The starting design is a 119-residue nanobody (VHH) with no confidently modelled position on its target, an N-(5'-phosphoribosyl)anthranilate isomerase from an unclassified Gemmatimonadota bacterium. All structures and outcomes here are computed predictions, untested by experiment. Residues are numbered sequentially along each chain, without an antibody numbering scheme.

Target sequence: MGVEIKFCGLTRADDARVALSLGAAYLGFILAPSPRRLTLEQGAALLASLDAGATAPPARRARRVGVVAGADVRSIVQAVDTLGLDVVQLHGVDDERLVPALRAATRAQLWSVVHVGADGVDEKRLTSAARADGVVLDAKVDGVLGGTGRAFDWARVARAVDPFRGVRPIILAGGLRPDNVARAIALFAPDVVDVSSGVEAAPGCKDPARMRAFADAVHGAGGR

Starting nanobody: QVQLVESGGGLVQPGGSLRLSCAASGFTLSSYEMYWVRQAPGKGPEWLSHMSSGSGGTKYTDSVKGRFTISRDNAKNTLYLQMNSLKPDDTAVYYCVASEDEDYLEPYWGQGTQVTVSS

Modelled complex:
Amino acid sequence: MGVEIKFCGLTRADDARVALSLGAAYLGFILAPSPRRLTLEQGAALLASLDAGATAPPARRARRVGVVAGADVRSIVQAVDTLGLDVVQLHGVDDERLVPALRAATRAQLWSVVHVGADGVDEKRLTSAARADGVVLDAKVDGVLGGTGRAFDWARVARAVDPFRGVRPIILAGGLRPDNVARAIALFAPDVVDVSSGVEAAPGCKDPARMRAFADAVHGAGGR
Amino acid sequence: QVQLVESGGGLVQPGGSLRLSCAASGFTLSSYEMYWVRQAPGKGPEWLSHMSSGSGGTKYTDSVKGRFTISRDNAKNTLYLQMNSLKPDDTAVYYCVASEDEDYLEPYWGQGTQVTVSS
Repeated sequence: MGVEIKFCGLTRADDARVALSLGAAYLGFILAPSPRRLTLEQGAALLASLDAGATAPPARRARRVGVVAGADVRSIVQAVDTLGLDVVQLHGVDDERLVPALRAATRAQLWSVVHVGADGVDEKRLTSAARADGVVLDAKVDGVLGGTGRAFDWARVARAVDPFRGVRPIILAGGLRPDNVARAIALFAPDVVDVSSGVEAAPGCKDPARMRAFADAVHGAGGR
Repeated sequence: QVQLVESGGGLVQPGGSLRLSCAASGFTLSSYEMYWVRQAPGKGPEWLSHMSSGSGGTKYTDSVKGRFTISRDNAKNTLYLQMNSLKPDDTAVYYCVASEDEDYLEPYWGQGTQVTVSS
């Protein structure tokens, strides 16, 4: 069981097809303001185009992730229903109220984002994220792996997320690229690696060669 | 408090050049994902260029690739957009945008600087 791949910020059906051909476990669609944003109408059209051209089984080969920020329960449920989302990724929300309300309103899995910076992780945010089905660590991997000269206490971060290991997915995000993902996997031992701009030719437009290089790096690290 | 202040806009003839500056305060510019965005009258925002945090890798949309260059000066905590071979279609308000991560959806925006390309 190797590390799974999420390609996020998909805006074009052809990019999503490349992601599927590379064995992506997750396809990510950003529904809030972003250079990569899709409206529900645009997302539905993209997914309809993808389904029409596919001979592969639905959902089981790649799960659909909707990325939201500051959205209420009603709008999130509408997105889940409209796009057939398997996962909702939650940015900047009060997990104590929102997650229980969403669990009552939808069967989609819920992922909470936790930012990891030079000062470590926000303990209150991490406690709230424990209510979710998965934890997205936005680790700014370049700062960690690139030798910025600042001490970074990965032992504290690793210890803080240890209760989730084997119980809930750990999704690593934040500046991942083909040239750093294998080292990030070795350092973090994540269940999922999540890439967006690191495989783009322009904001919102993926580069197939970079996507392939990313997948190759992940599969090589996972096959050791 | 995060602040971004753009400058360097103005009136320029077609084919001309301008350099926009974005002075950042309240954060270390190289730790953020940085973008240049423009908004022409009656149009939605167009995300022109991106500089990644840390490494400083750059990306451009097709409409400006080869003509515009994003750069930064970490000592001055300032982002730049060098704009060459300007066209009337480049007329817009230009914004500097900062985000803590590549997928984070609550970016900080500057107040914008007007660029007008006209005879």

Each mutant is compared with the parent sequence, meaning the best design so far. All changes are in the binder.

The first mutant combines p.Glu100Asp and p.Leu105Ile in CDR3, where neither original residue has reliable contacts. Computed binding goes down. These conservative changes leave the nanobody without a settled pose, so no contact explains the loss.

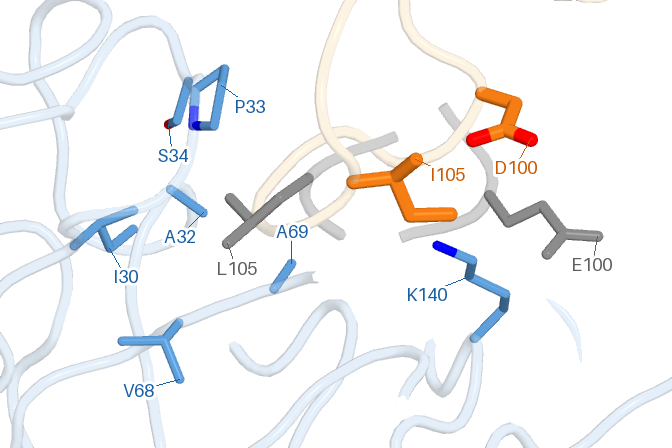
The p.Glu100Asp and p.Leu105Ile changes near target Ile30, Pro33 and Lys140, with old side chains gray, new ones orange and target residues blue. Dashes in these pictures mark polar contacts in a single prediction; some don't hold up in repeat predictions, and the text doesn't count them.

The next pairs p.Lys59Glu in CDR2 with p.Leu105Lys, again replacing residues with no known partners. The pair is predicted to weaken binding. One charge is reversed and another added, but the pose remains too uncertain to say which matters.

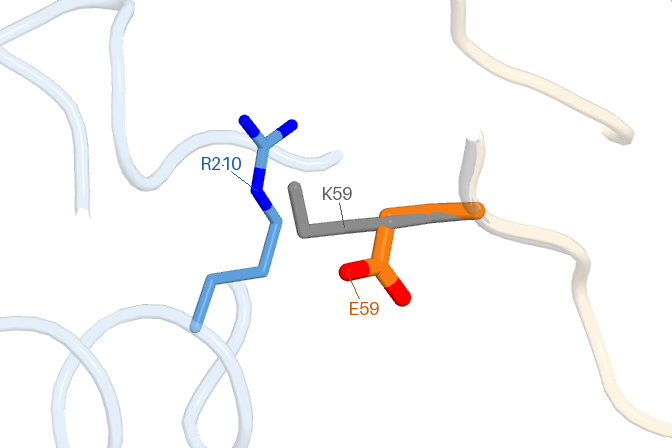
The p.Lys59Glu change beside target Arg210, with the old binder laid onto the new pose.

In p.Glu102Leu, a CDR3 acid with no established contacts becomes hydrophobic. Computed binding falls, and there is still no dependable interface from which to read a cause.

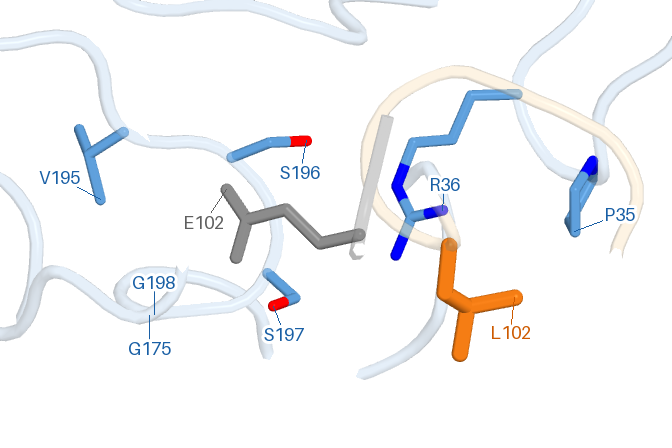
The p.Glu102Leu change with target Arg36, Gly175, Ser196 and Ser197.

The changes p.Gly54Tyr and p.Tyr104Gly add a ring to CDR2 and remove one from CDR3, at positions whose surroundings are undefined. Computed binding rises sharply, and this mutant becomes the parent sequence. The nanobody now has a credible pose: Tyr54 rests against target Lys140 and Gly143, while Gly104 grazes the target loop from Pro33 to Arg36. The new ring may supply packing surface and the glycine may let CDR3 fit beside that loop, but their contributions cannot be separated.

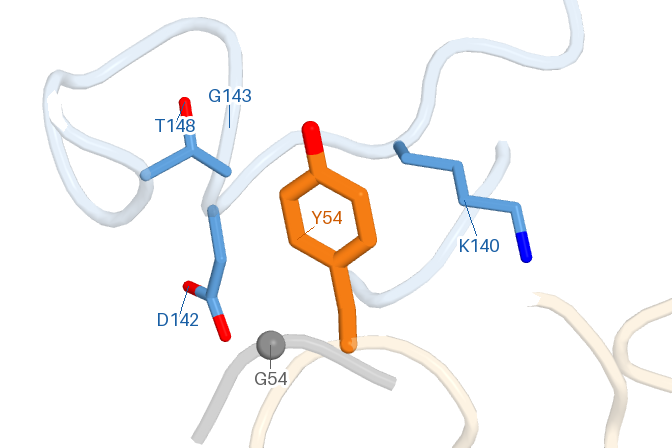
The p.Gly54Tyr change with target Lys140, Asp142 and Gly143.

The following mutant carries p.Tyr35Glu and p.Tyr54Trp. In the parent sequence, Tyr35 of CDR1 packs against target Pro35 and hydrogen-bonds to Arg36, and Tyr54 lies on Lys140 and Gly143. The changes are predicted to weaken binding. Glu35 only brushes target Pro35, Arg36 and Pro203, and Trp54 shifts to Asp142 and Gly143. Binder Glu102 also loses its hydrogen bond to target Ser197, and Leu105 its contact with Ile30, suggesting that the disturbance spreads into CDR3.

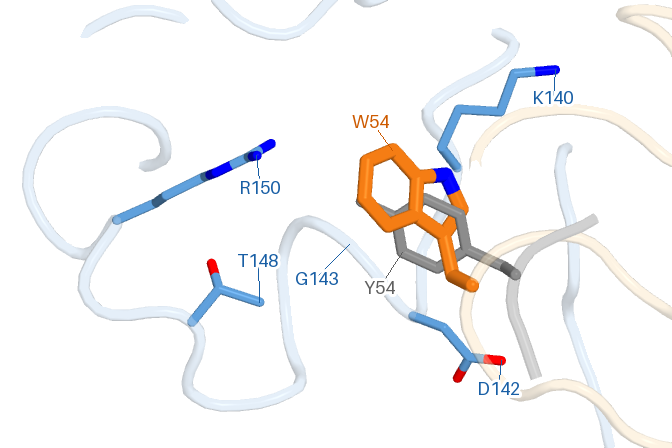
The p.Tyr54Trp change with target Lys140, Asp142 and Gly143.

With p.Asp101Ala, CDR3 gives up a negative charge lying close to another, target Asp138. Computed binding is essentially unchanged, and the parent sequence stays. Ala101 makes no lasting contact, and binder Asp103 stops packing against target Arg36. Any relief from repulsion may be small, or offset by that loss.

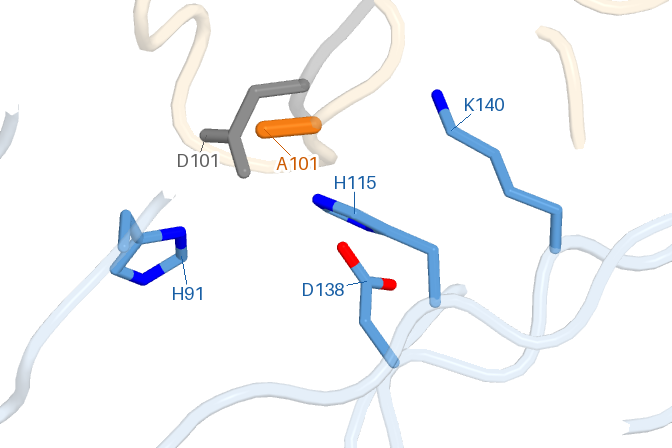
The p.Asp101Ala change with target His91, Asp138 and Lys140.

Another mutant joins p.Ser31Asn, at a CDR1 residue just touching target Lys140, to p.Asp101Ile, at the acid near Asp138. Computed binding drops steeply. The pose is no longer reliable. Since alanine is tolerated at 101, losing the charge is an unlikely cause; the branched isoleucine or the new asparagine may fit poorly.

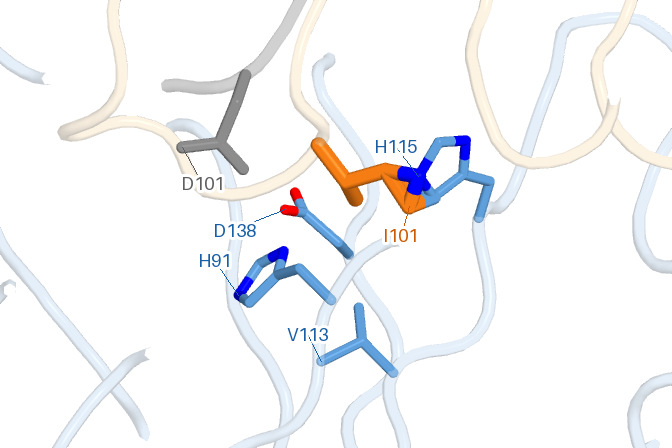
The p.Asp101Ile change with target His91, Val113, His115 and Asp138.

Next come p.Tyr35Leu and p.Lys59Glu. Tyr35 engages target Pro35 and Arg36, while Lys59 lies along Glu200, Ala201 and Ala202, near the like charge of Arg210. Together they are predicted to weaken binding. Leu35 keeps the proline contact but cannot make the hydrogen bond, and Glu59 packs against Pro203 without pairing with Arg210. Binder Asp103 loses its backbone hydrogen bond to target Arg36, and Glu106 moves from Ala69 to His91. The lost bonds to Arg36 are a plausible cause, though neither change is isolated.

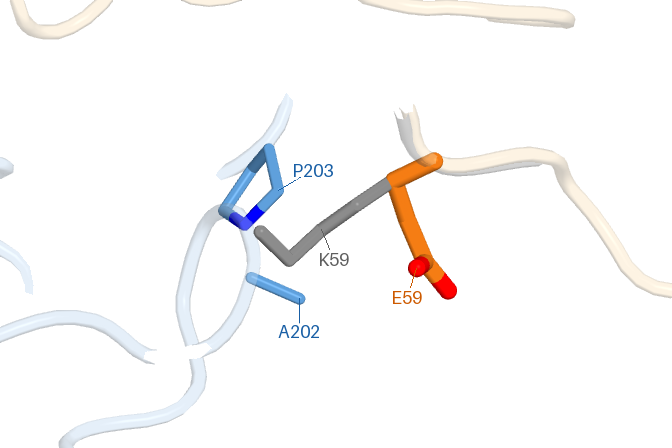
The p.Lys59Glu change with target Ala202 and Pro203, the old binder laid onto the new pose.

The pair p.Gly104Asn and p.Glu106Gln alters the CDR3 glycine skirting target Pro33 to Arg36 and the glutamate resting on Ala69. Computed binding goes down by a large margin. No trustworthy pose remains. Position 104 may need glycine's small size or backbone freedom, although the lost charge at 106 could also matter.

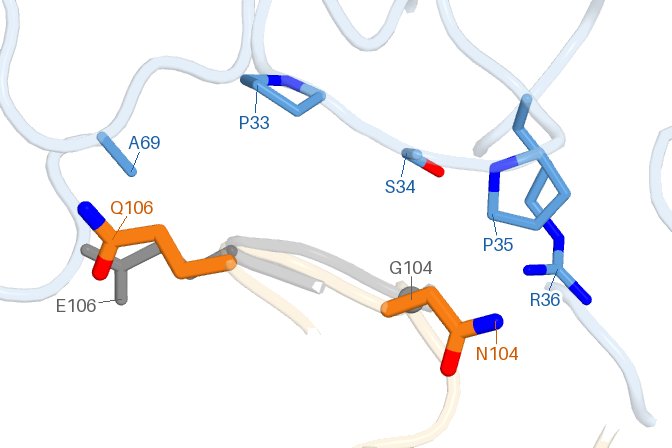
The p.Gly104Asn and p.Glu106Gln changes with target Pro33 to Arg36 and Ala69.

The change p.Glu102Asp shortens an acid that hydrogen-bonds to the backbone of target Gly174, Gly175 and Ser197, and also packs against and bonds to the Ser197 side chain. It is predicted to strengthen binding and is carried forward. Asp102 keeps the hydrogen bonds to Ser197 but leaves the glycines, and binder Asp103 loses its packing on Arg36. Fewer contacts do not explain a gain; perhaps the shorter side chain places its carboxylate with less strain.

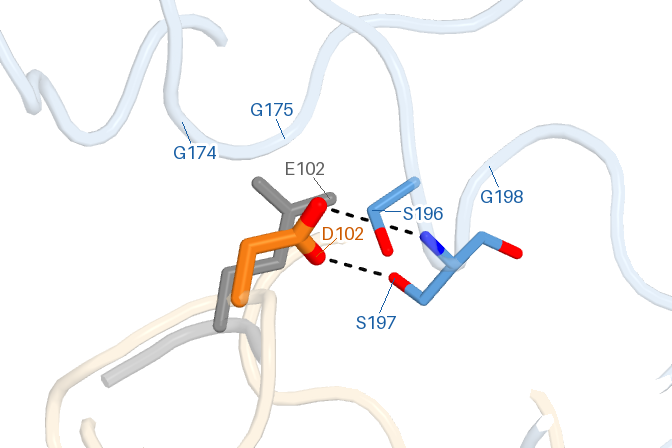
The p.Glu102Asp change with target Gly174, Gly175, Ser196 and Ser197.

Next door, p.Asp103Tyr replaces an acid that packs against target Ile30, hydrogen-bonds to Ser196, and bonds through its backbone to Ser34 and Arg36. Computed binding goes up, giving a new parent sequence. Tyr103 retains the backbone bonds, packs among the target strand residues Cys8, Ile30, His91 and Asp194, and hydrogen-bonds to Gln89 and Asp194. Tyrosine probably suits this pocket because its ring fills space while its hydroxyl satisfies polar groups. Elsewhere, binder Trp47 gains contact with target Pro203 and Glu106 forms a backbone hydrogen bond with Pro33, while Lys59 leaves Ala202 and Leu105 leaves Ala32.

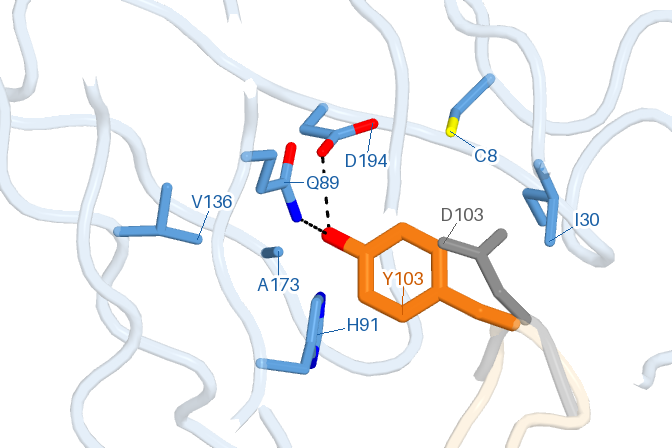
The p.Asp103Tyr change with target Cys8, Ile30, Gln89, His91 and Asp194.

The changes p.Leu29Val in CDR1 and p.Gly57Glu in CDR2 affect residues with no persistent target contact. This mutant is predicted to strengthen binding, and both changes are kept. Val29 still has no steady partner, whereas Glu57 forms a salt bridge with Arg210 on a target helix. That charge pair is the likelier source of the gain, though an indirect effect of valine is possible.

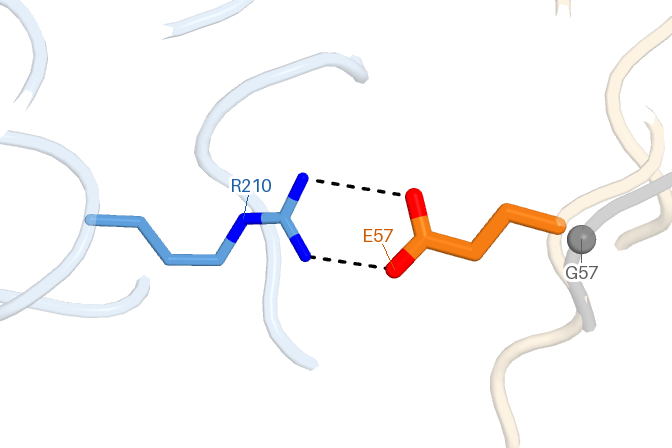
The p.Gly57Glu change with target Arg210.

Within CDR2, p.Ser53Gln and p.Ser55Asp replace a serine with no steady contact and another that lightly touches target Arg177. Computed binding holds about level, so neither is adopted. Gln53 hydrogen-bonds to target Lys140, Asp55 packs against Arg177 and forms a salt bridge with it, and binder Tyr54 gains a bond to the Ala139 backbone. These polar contacts may only repay the cost of displacing water.

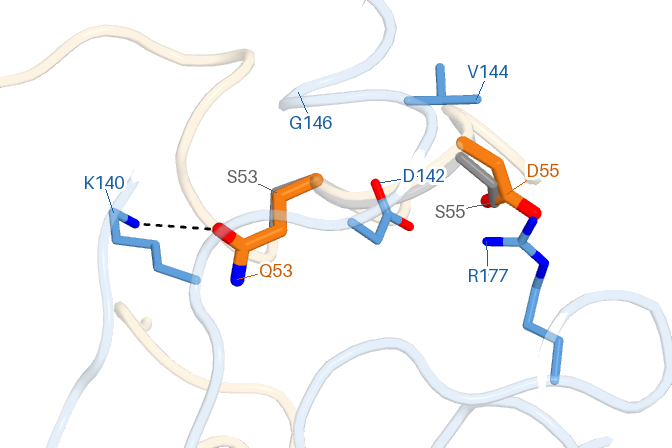
The p.Ser53Gln and p.Ser55Asp changes with target Lys140, Asp142 and Arg177.

A further mutant combines p.Ser53Tyr, at that same unengaged serine, with p.Leu105Ser, at a leucine packed against target Val67 and His91. The combination is predicted to weaken binding greatly. Tyr53 reaches target Lys140, but Ser105 only skims Ala69 and His91. Binder Tyr35, Trp47 and His50 all lose target Pro203, while Trp47 picks up Ser34 and Asp102 gains contacts with Arg36 and Ser196. Loss of the leucine's hydrophobic packing, the added bulk at 53, or both may shift the nanobody.

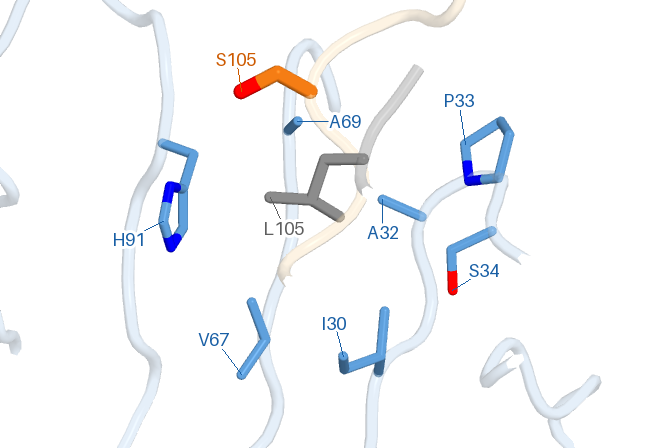
The p.Leu105Ser change with target Ile30, Val67, Ala69 and His91.

The best design overall carries p.Leu29Val, p.Gly54Tyr, p.Gly57Glu, p.Glu102Asp, p.Asp103Tyr and p.Tyr104Gly. Its interface is confidently modelled, and its computed binding is far above that of the starting design.

Final nanobody: QVQLVESGGGLVQPGGSLRLSCAASGFTVSSYEMYWVRQAPGKGPEWLSHMSSYSGETKYTDSVKGRFTISRDNAKNTLYLQMNSLKPDDTAVYYCVASEDDYGLEPYWGQGTQVTVSS

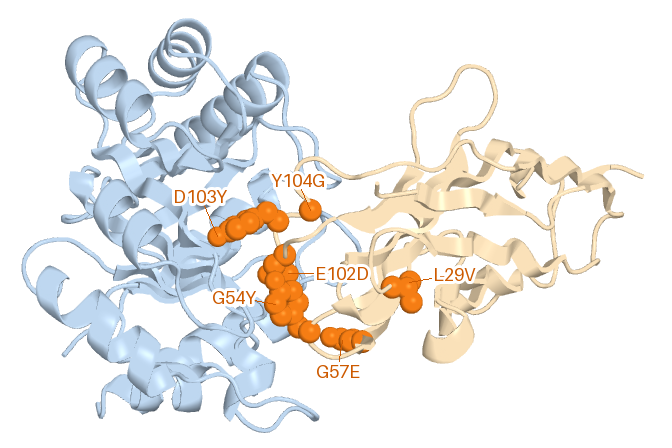
The final complex, with the target pale blue, the binder pale orange and side chains that differ from the start as orange spheres.

For this target, the predictions favor a CDR3 that reaches the strands with a hydroxyl-bearing ring at 103, between a short acid at 102 for target Ser197 and a glycine at 104. Changes at 102 and 103 have the clearest support, since each is tested alone. Binder Leu105 supplies hydrophobic packing on target Val67 and His91, while Glu106 and Pro107 meet Pro33.

Around this core, the modelled interface uses binder Tyr35, Trp47 and His50 as rings against target Pro35 or Pro203, with Tyr35 also bonding to Arg36. Binder Tyr54 covers target Lys140, Gly174 and Gly175, an acid at 57 pairs with Arg210, and Lys59 bonds to the Ser197 backbone and lies along Glu200 and Ala201.

The predictions argue against replacing Tyr35, enlarging Gly104 or making position 105 polar, although that evidence comes from paired changes. They also give no reason to remove every like-charge neighbor or add every available salt bridge: Asp101 and Lys59 remain near like charges in the best design, and extra polar contacts at 53 and 55 bring no clear computed gain.